# Nanobody mutations against a RelE/ParE family toxin

The target is a type II toxin-antitoxin system RelE/ParE family toxin from Acidobacteriota: MATHLIYEGRLFKIYAWKEKDSCQVLDFLSKLDEESNNDSKRLVYLIQRTASVGIIKNERQSRLLENGIYEFKAPNTSRILYFFDKGSIIICTHGFGGKHGAGKTVKKEIERATEIKDRYLRGKNDVKNKKQK

The starting nanobody, numbered sequentially along its chain: QVQLVESGGGLVQAGGSLRLSCAASGRTHSIFRMGWFRQAPGKERESVAAILIFSGKTHYADSVKGRFTISRDNSKNTVYLQMNSLKPEDTAVYYCAARDLFLLSDPGEYDYWGQGTQVTVSS

The predicted pose of the binder on its target:
């Protein structure tokens, strides 16, 4: 199980899912920044606001999808998917961009985020059991 | 609140080598890009090299390609600039800079800067 703390607000700690030496969320945001795509600033703002103030109610900016997976959505259609965990924790699974609001493409990304959530929860339980010894 | 401290500068003969280090401290978890810049007297500061902290992807100015190598040690929050085949034209103050995910100044800008380290290449 691997996560990287990216922001600590008053209400939530925000982590990004990390695989070995790669953090897709940070790489995605870095790419947007290098392309001068203002979606990077908007997604970062949404992360900070959620961590500091709580769940964003504006559905154009963030909403619940399915399987407990939420989205942050920026005006140029970039998105970061995330889920909540106990202890005031948010895990961002990955980012993706595109003009697609098509259900088929978004459904694949929800499936990916759900698989990451399942791996996170399984790995967390394994570590917790060992430490309580 | 990130601090950058450069080291490794000095005087070296043309053709020689130096290795600069930049240690980052403080709240570094959201630093995703670091770079080296240099400024010679009477000239504008210019980009030398940059590295993405997680992927390791690098970029170099044309004037230093093949001679300089940027690298990272994430366990020490440190980046290095290996400078080989130094020329008098490389004489400058070298600055380390870092870009923070949650500050994201204007594109191409860096959010934190070190105080600089002098590199002098003599003939």
């Amino acid at each position: 199980m691997a996560t990287h703390l990216i922001y600590e607000g008053r209400l939530f700690k925000i982590y990004a899912w990390k695989e070995k030496d790669s953090c897709q969320v940070l790489d995605f945001l870095s790419k947007l920044d290098e392309e001068s795509n203002n979606d990077s600033k908007r997604l970062v703002y949404l992360i900070q606001r959620t961590a500091s103030v709580g769940i964003i109610k504006n559905e154009r900016q963030s909403r619940l999808l399915e399987n407990g997976i939420y989205e942050f959505k920026a005006p140029n259609t970039s998105r970061i998917l995330y889920f909540f965990d106990k202890g005031s924790i948010i895990i961002c699974t990955h980012g993706f961009g595109g003009k697609h609001g098509a259900g088929k493409t978004v459904k694949k990304e929800i499936e990916r985020a759900t698989e990451i959530k399942d791996r996170y929860l399984r790995g967390k339980n394994d570590v917790k059991n060992k430490k309580q010894k | 609140q990130v601090q950058l401290v450069e080291s490794g500068g000095g005087l070296v003969q043309a053709g020689g080598s130096l290795r600069l280090s930049c240690a980052a401290s403080g709240r570094t978890h959201s630093i995703f890009r670091m770079g080296w810049f240099r400024q010679a007297p009477g000239k504008e500061r210019e980009s030398v090299a940059a590295i993405l902290i997680f992927s390791g992807k690098t970029h170099y100015a044309d004037s230093v390609k093949g001679r300089f190598t940027i690298s990272r040690d994430n366990s020490k929050n440190t980046v290095y600039l290996q400078m080989n085949s130094l020329k008098p034209e490389d004489t400058a103050v070298y600055y380390c800079a870092a870009r923070d995910l949650f500050l994201l100044s204007d594109p191409g800008e860096y959010d934190y800067w070190g105080q600089g380290t002098q590199v002098t290449v003599s003939s």

All structures and binding outcomes here are computed predictions, with no affinity measurements behind them.

## The three CDRs and the target's Leu26 and Asp33

The first design combines R33G and F54E. Binder Arg33 forms a salt bridge with target Asp33, while Phe54 rests against the target's His4, Cys23 and Leu26. Predicted binding is greatly reduced, and no reliable complex emerges. Removing a charge pair and an aromatic contact together may be too much, so the starting nanobody remains the incumbent.

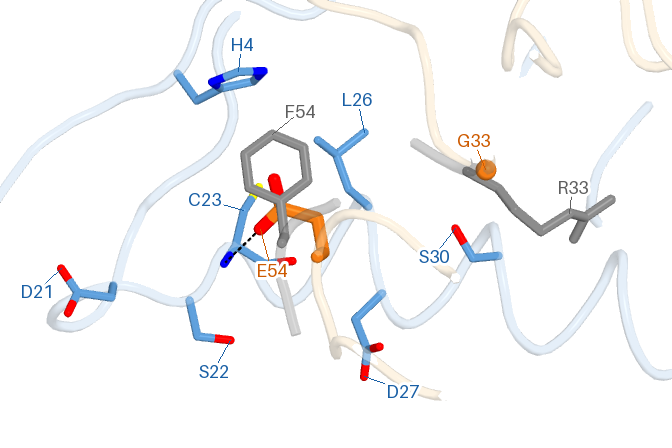
R33G and F54E near target His4, Cys23 and Leu26, with old side chains gray, new ones orange and target residues blue. The close-ups each come from a single predicted structure, whose polar contacts are dashed; a bond that most other predictions lack is treated as absent in the text.

F54E appears again with F102I and D106Y. Binder Phe102 lies against target Ile6, Tyr7, Val44, Ile47 and Gln48, and Asp106 grazes target Lys41. The combination is computed to be unfavorable. Glu54 finds a salt bridge to target Lys18, but Ile102 keeps only Tyr7 and Tyr106 has no stable partner. That largely hydrophobic patch probably needs a bigger side chain than isoleucine.

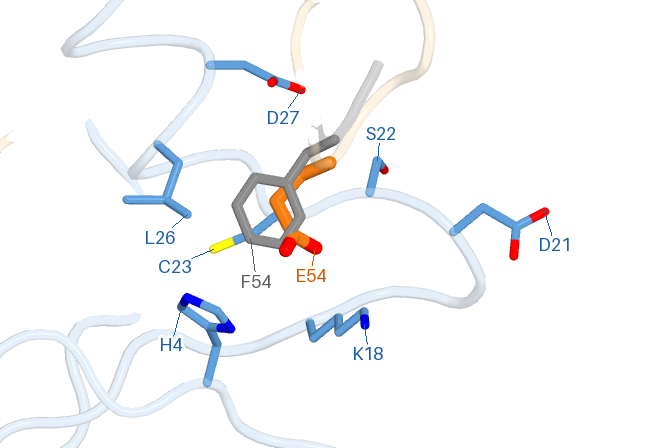
F54E beside target Lys18, Cys23 and Leu26.

Next come H29G and L104F. Binder His29 touches target Ile6 and makes a backbone hydrogen bond to His4, while Leu104 sits on target Ser40, Lys41 and Val44. Predicted binding is essentially unchanged, and the incumbent stays. Gly29 keeps the hydrogen bond, which needs no side chain, and Phe104 retains only Lys41. Binder Arg33 also loses its salt bridge, suggesting that this pairing is dispensable.

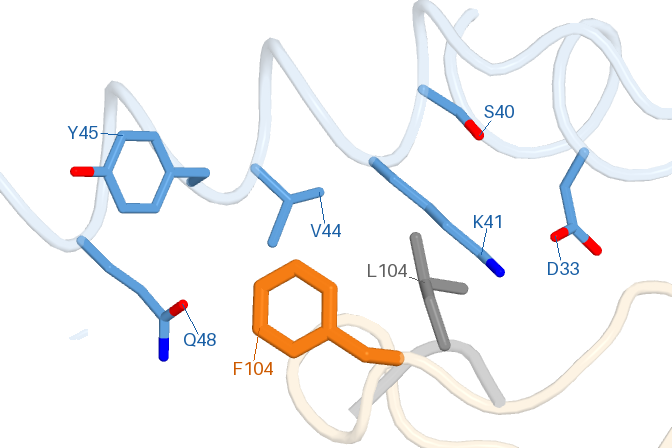
L104F near target Ser40, Lys41 and Val44.

F32L, R99E and L104K change Leu104 again, along with Phe32, which touches target Ser30, and Arg99, which pairs with target Asp33. This design is computed to be strongly unfavorable and has no dependable pose. Repulsion is a plausible cause, since Glu99 would face the target's Asp33 and Lys104 its Lys41.

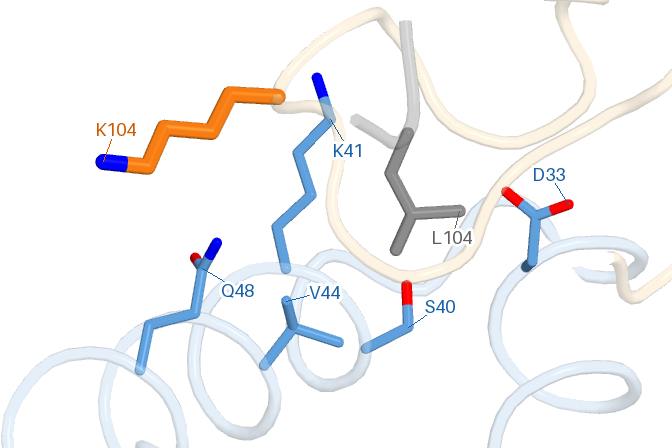
L104K laid onto the incumbent's pose, near target Lys41 and Val44.

L52Y and P107L replace a leucine that brushes target Ser30 and Glu34 and a proline resting on target Ser36. Predicted binding is about the same, so neither is adopted. Tyr52 settles against Glu34, Leu107 meets target Lys41, and Phe32 picks up target Asp33. Extra nonpolar contact with these charged residues seems to be worth little.

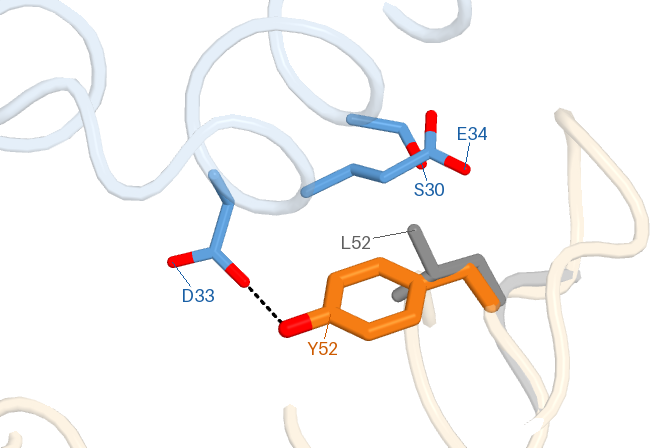
L52Y near target Ser30 and Glu34, with the old binder laid onto the new pose.

The next design carries S30M and L101V. Binder Ser30 only skims target Ile6, whereas Leu101 contacts target Leu26, Leu29 and Val44. Predicted binding is reduced. Met30 now lies against Ile6, but Val101 no longer reaches Val44. Shortening a side chain in this hydrophobic cluster may cost more than methionine adds.

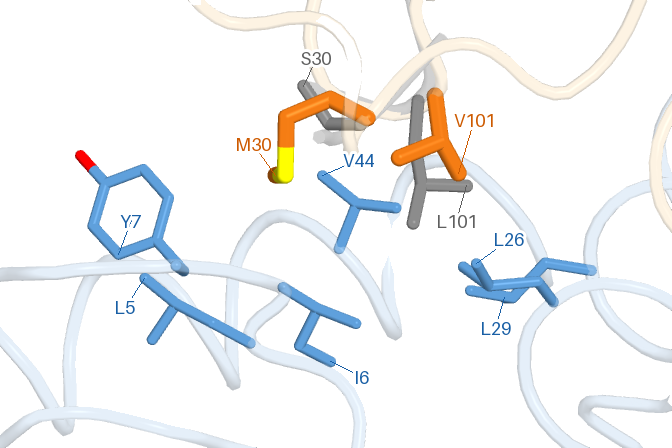
S30M and L101V with target Ile6, Leu26, Leu29 and Val44.

## CDR1, CDR2 and the helix around target Asp27

S30G changes binder Ser30 again, alongside F32R and S55Q. Phe32 sits on the target's own Ser30, and Ser55 is in marginal contact with target Asp27. The set is computed to be favorable and becomes the incumbent.

Gly30 has no lasting contact, and Gln55 only grazes target Asp27 and Ser30. Arg32 lies along target Leu26 and Ser30, where it can pair with Asp27. The neighbors shift too: binder Arg33 leaves target Asp33 for Glu34, Leu52 also meets Glu34, and His29 moves its hydrogen bond to the backbone of target Ile6. A positive charge plausibly suits this acidic stretch, though no mutation is tested alone.

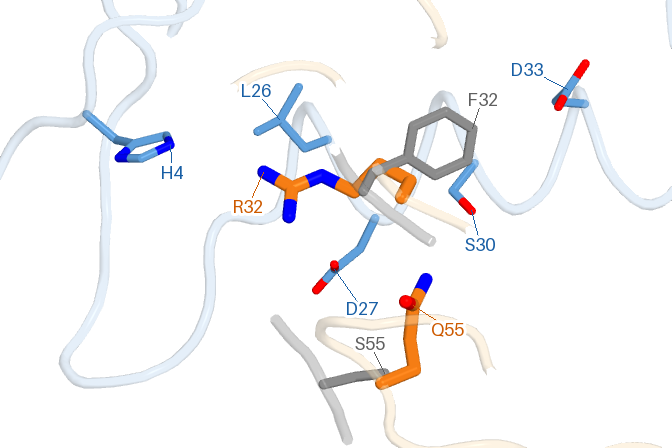
F32R and S55Q near target Leu26, Asp27 and Ser30.

R99S and S105D alter the arginine paired with target Asp33 and a serine at the fringe of target Lys41. Predicted binding is sharply reduced, leaving no credible pose. This is the second design to lose both Arg99 and its pose, which points to that salt bridge as an anchor, although Asp105 could contribute.

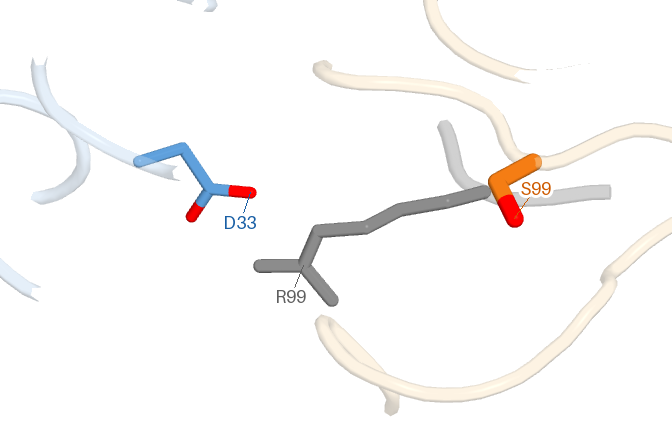
R99S beside target Asp33.

F54Y and L101I follow. In the incumbent, Phe54 merely skirts target Asp21 and Asp27, and Leu101 contacts target Leu29, Ser30 and Asp33. Predicted binding is improved, and both mutations are carried forward. Tyr54 lies against target Asp27 and Lys31, while Ile101 retains Leu29 and Asp33. Tyrosine's hydroxyl may suit these polar surroundings, but the gain could come from either change.

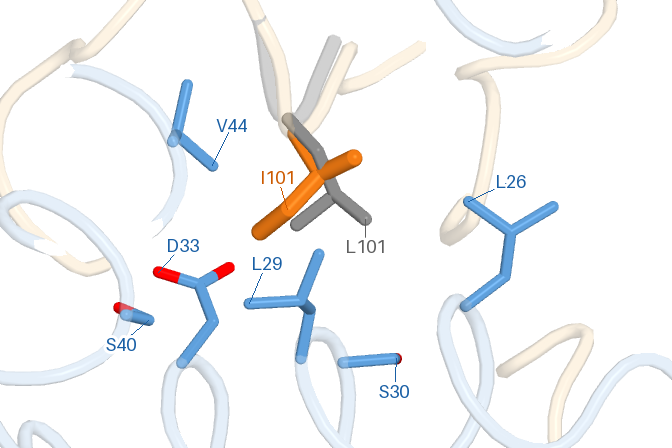
L101I among target Leu29, Ser30 and Asp33.

L52Q, Y54N and R99P replace the residues facing target Glu34, the Asp27 and Lys31 pair, and Asp33, respectively. The result is computed to be very unfavorable, with no trustworthy placement of the nanobody. Again the Arg99 charge is gone, and proline may also distort CDR3 while CDR2 gives up two packing side chains.

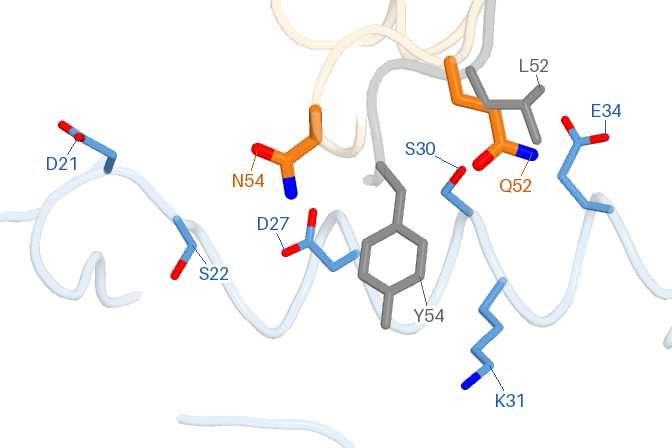
L52Q and Y54N laid onto the incumbent's pose, near target Asp27, Lys31 and Glu34.

## CDR2, CDR3 and the surface from target Asp27 to Val44

K57R and P107H concern a lysine with no consistent target contact and a proline that lightly touches target Ser36 and Lys41. Predicted binding is greatly reduced. Neither new residue engages the target, and binder Arg33 loses its packing and salt bridge with target Glu34. That loss may matter, but the contacts do not show why it happens.

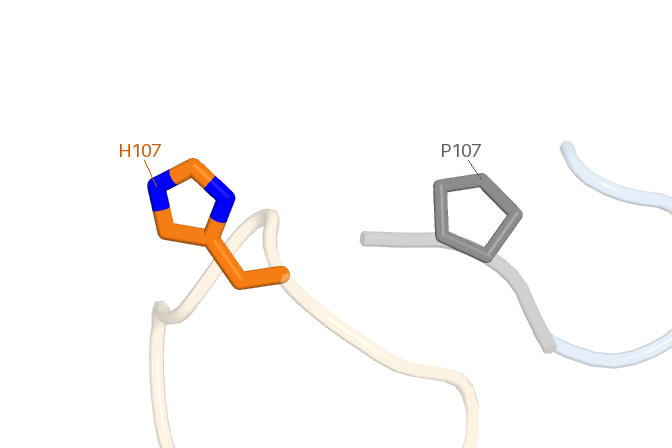
P107H with the old binder laid onto the new pose and no target residue close enough to draw.

Another design combines L52N, Y54P and L104Q. Leu52 rests on target Glu34, Tyr54 on target Asp27 and Lys31, and Leu104 on target Lys41 and Val44. It is computed to be strongly unfavorable. Asn52 hydrogen-bonds to Glu34 and Gln104 to the Lys41 backbone, but Pro54 hardly reaches Asp27, and binder Arg33 again loses Glu34. The new hydrogen bonds apparently cannot repay the lost ring and charge pair.

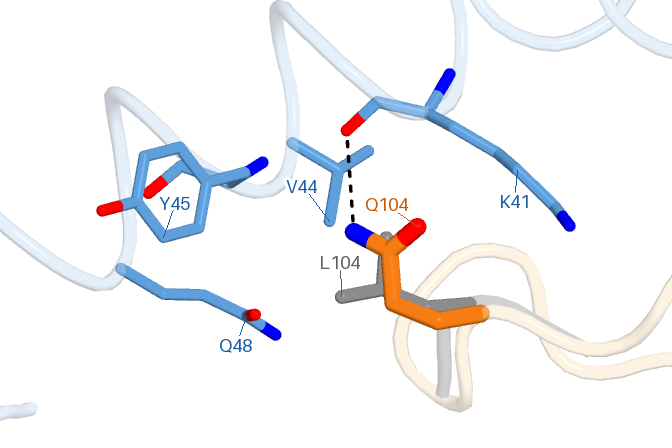
L104Q near target Lys41 and Val44.

Y54F takes the hydroxyl off the ring beside target Asp27 and Lys31, while D106I replaces an aspartate that now forms a salt bridge with target Lys41. Predicted binding is much reduced. Phe54 shifts to target Cys23 and Leu26, and Ile106 scarcely meets Lys41. Since earlier incumbents manage with Phe54, the lost salt bridge is a reasonable suspect, though the effects are not separated.

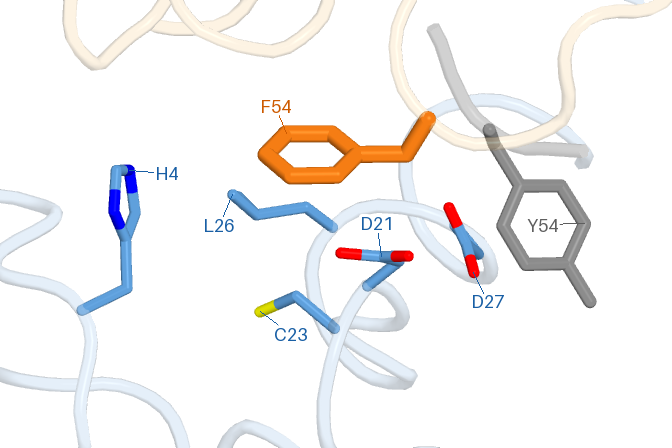
Y54F near target Cys23, Leu26 and Asp27, with the old binder laid onto the new pose.

R32L and Y54E change both Tyr54 and the arginine that lies on target Leu26 and Ser30 and pairs with Asp27. The pair is computed to be unfavorable. Leu32 touches target Ser30 and Asp33, and Glu54 hydrogen-bonds to the backbone of target Cys23. However, Glu54 also sits against Asp27, where like charges probably repel. In CDR3, Phe102 loses its contacts with target Leu26 and Gln48, and Leu104 loses target Val44.

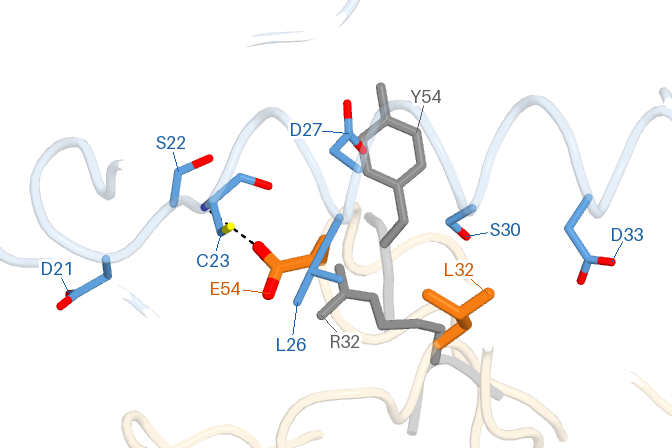
R32L and Y54E near target Cys23, Asp27, Ser30 and Asp33.

R32T replaces the same arginine, together with P107H at the proline bordering target Ser36 and Lys41. Predicted binding is improved, making this the new incumbent.

Thr32 keeps only target Ser30, but Gln55 now hydrogen-bonds to the side chain and backbone of target Asp27, perhaps using room left by arginine. His107 hydrogen-bonds to target Asp33 and Asn38 and lies against Ser36 and Lys41. The same histidine makes no stable contact when paired with K57R, so its value appears to depend on the accompanying mutation.

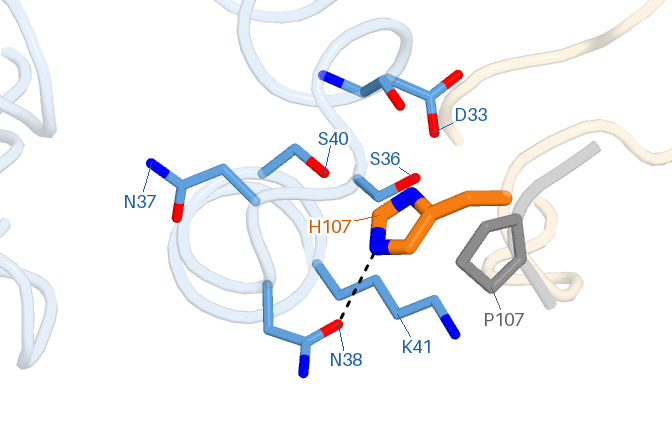
P107H among target Asp33, Ser36, Asn38 and Lys41.

## What the target asks of a binder

That last incumbent is the best design overall, carrying S30G, F32T, F54Y, S55Q, L101I and P107H. Its modelled interface is confident, and predicted binding is greatly improved over the start.

Final sequence: QVQLVESGGGLVQAGGSLRLSCAASGRTHGITRMGWFRQAPGKERESVAAILIYQGKTHYADSVKGRFTISRDNSKNTVYLQMNSLKPEDTAVYYCAARDIFLLSDHGEYDYWGQGTQVTVSS

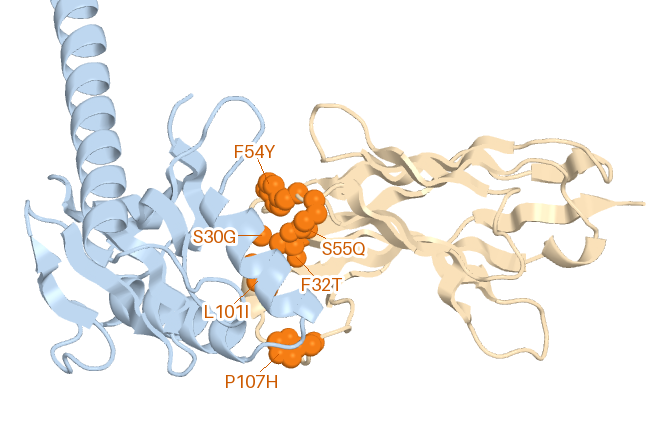
The final complex, with the target pale blue, the binder pale orange and side chains that differ from the start as orange spheres.

The predictions favor a hydrophobic CDR3 tip flanked by complementary charges. A large aromatic at binder position 102 covers target Ile6, Tyr7, Leu26 and Val44, supported by leucine or isoleucine at 101 and a nonpolar residue at 104. Around it, binder Arg99 pairs with target Asp33, Arg33 with target Glu34, and Asp106 with target Lys41.

Along the target's Asp27 and Ser30, the models prefer tyrosine at 54 and a hydrogen-bonding glutamine at 55, with threonine fitting at 32. Histidine at 107 can link target Asp33 and Asn38, though only in a suitable background.

The predictions argue against replacing Arg99, shrinking 101 or 102, giving up the ring at 54, and placing like charges opposite target Asp27, Asp33 or Lys41. Every design changes several residues, so these preferences remain inferences from combinations.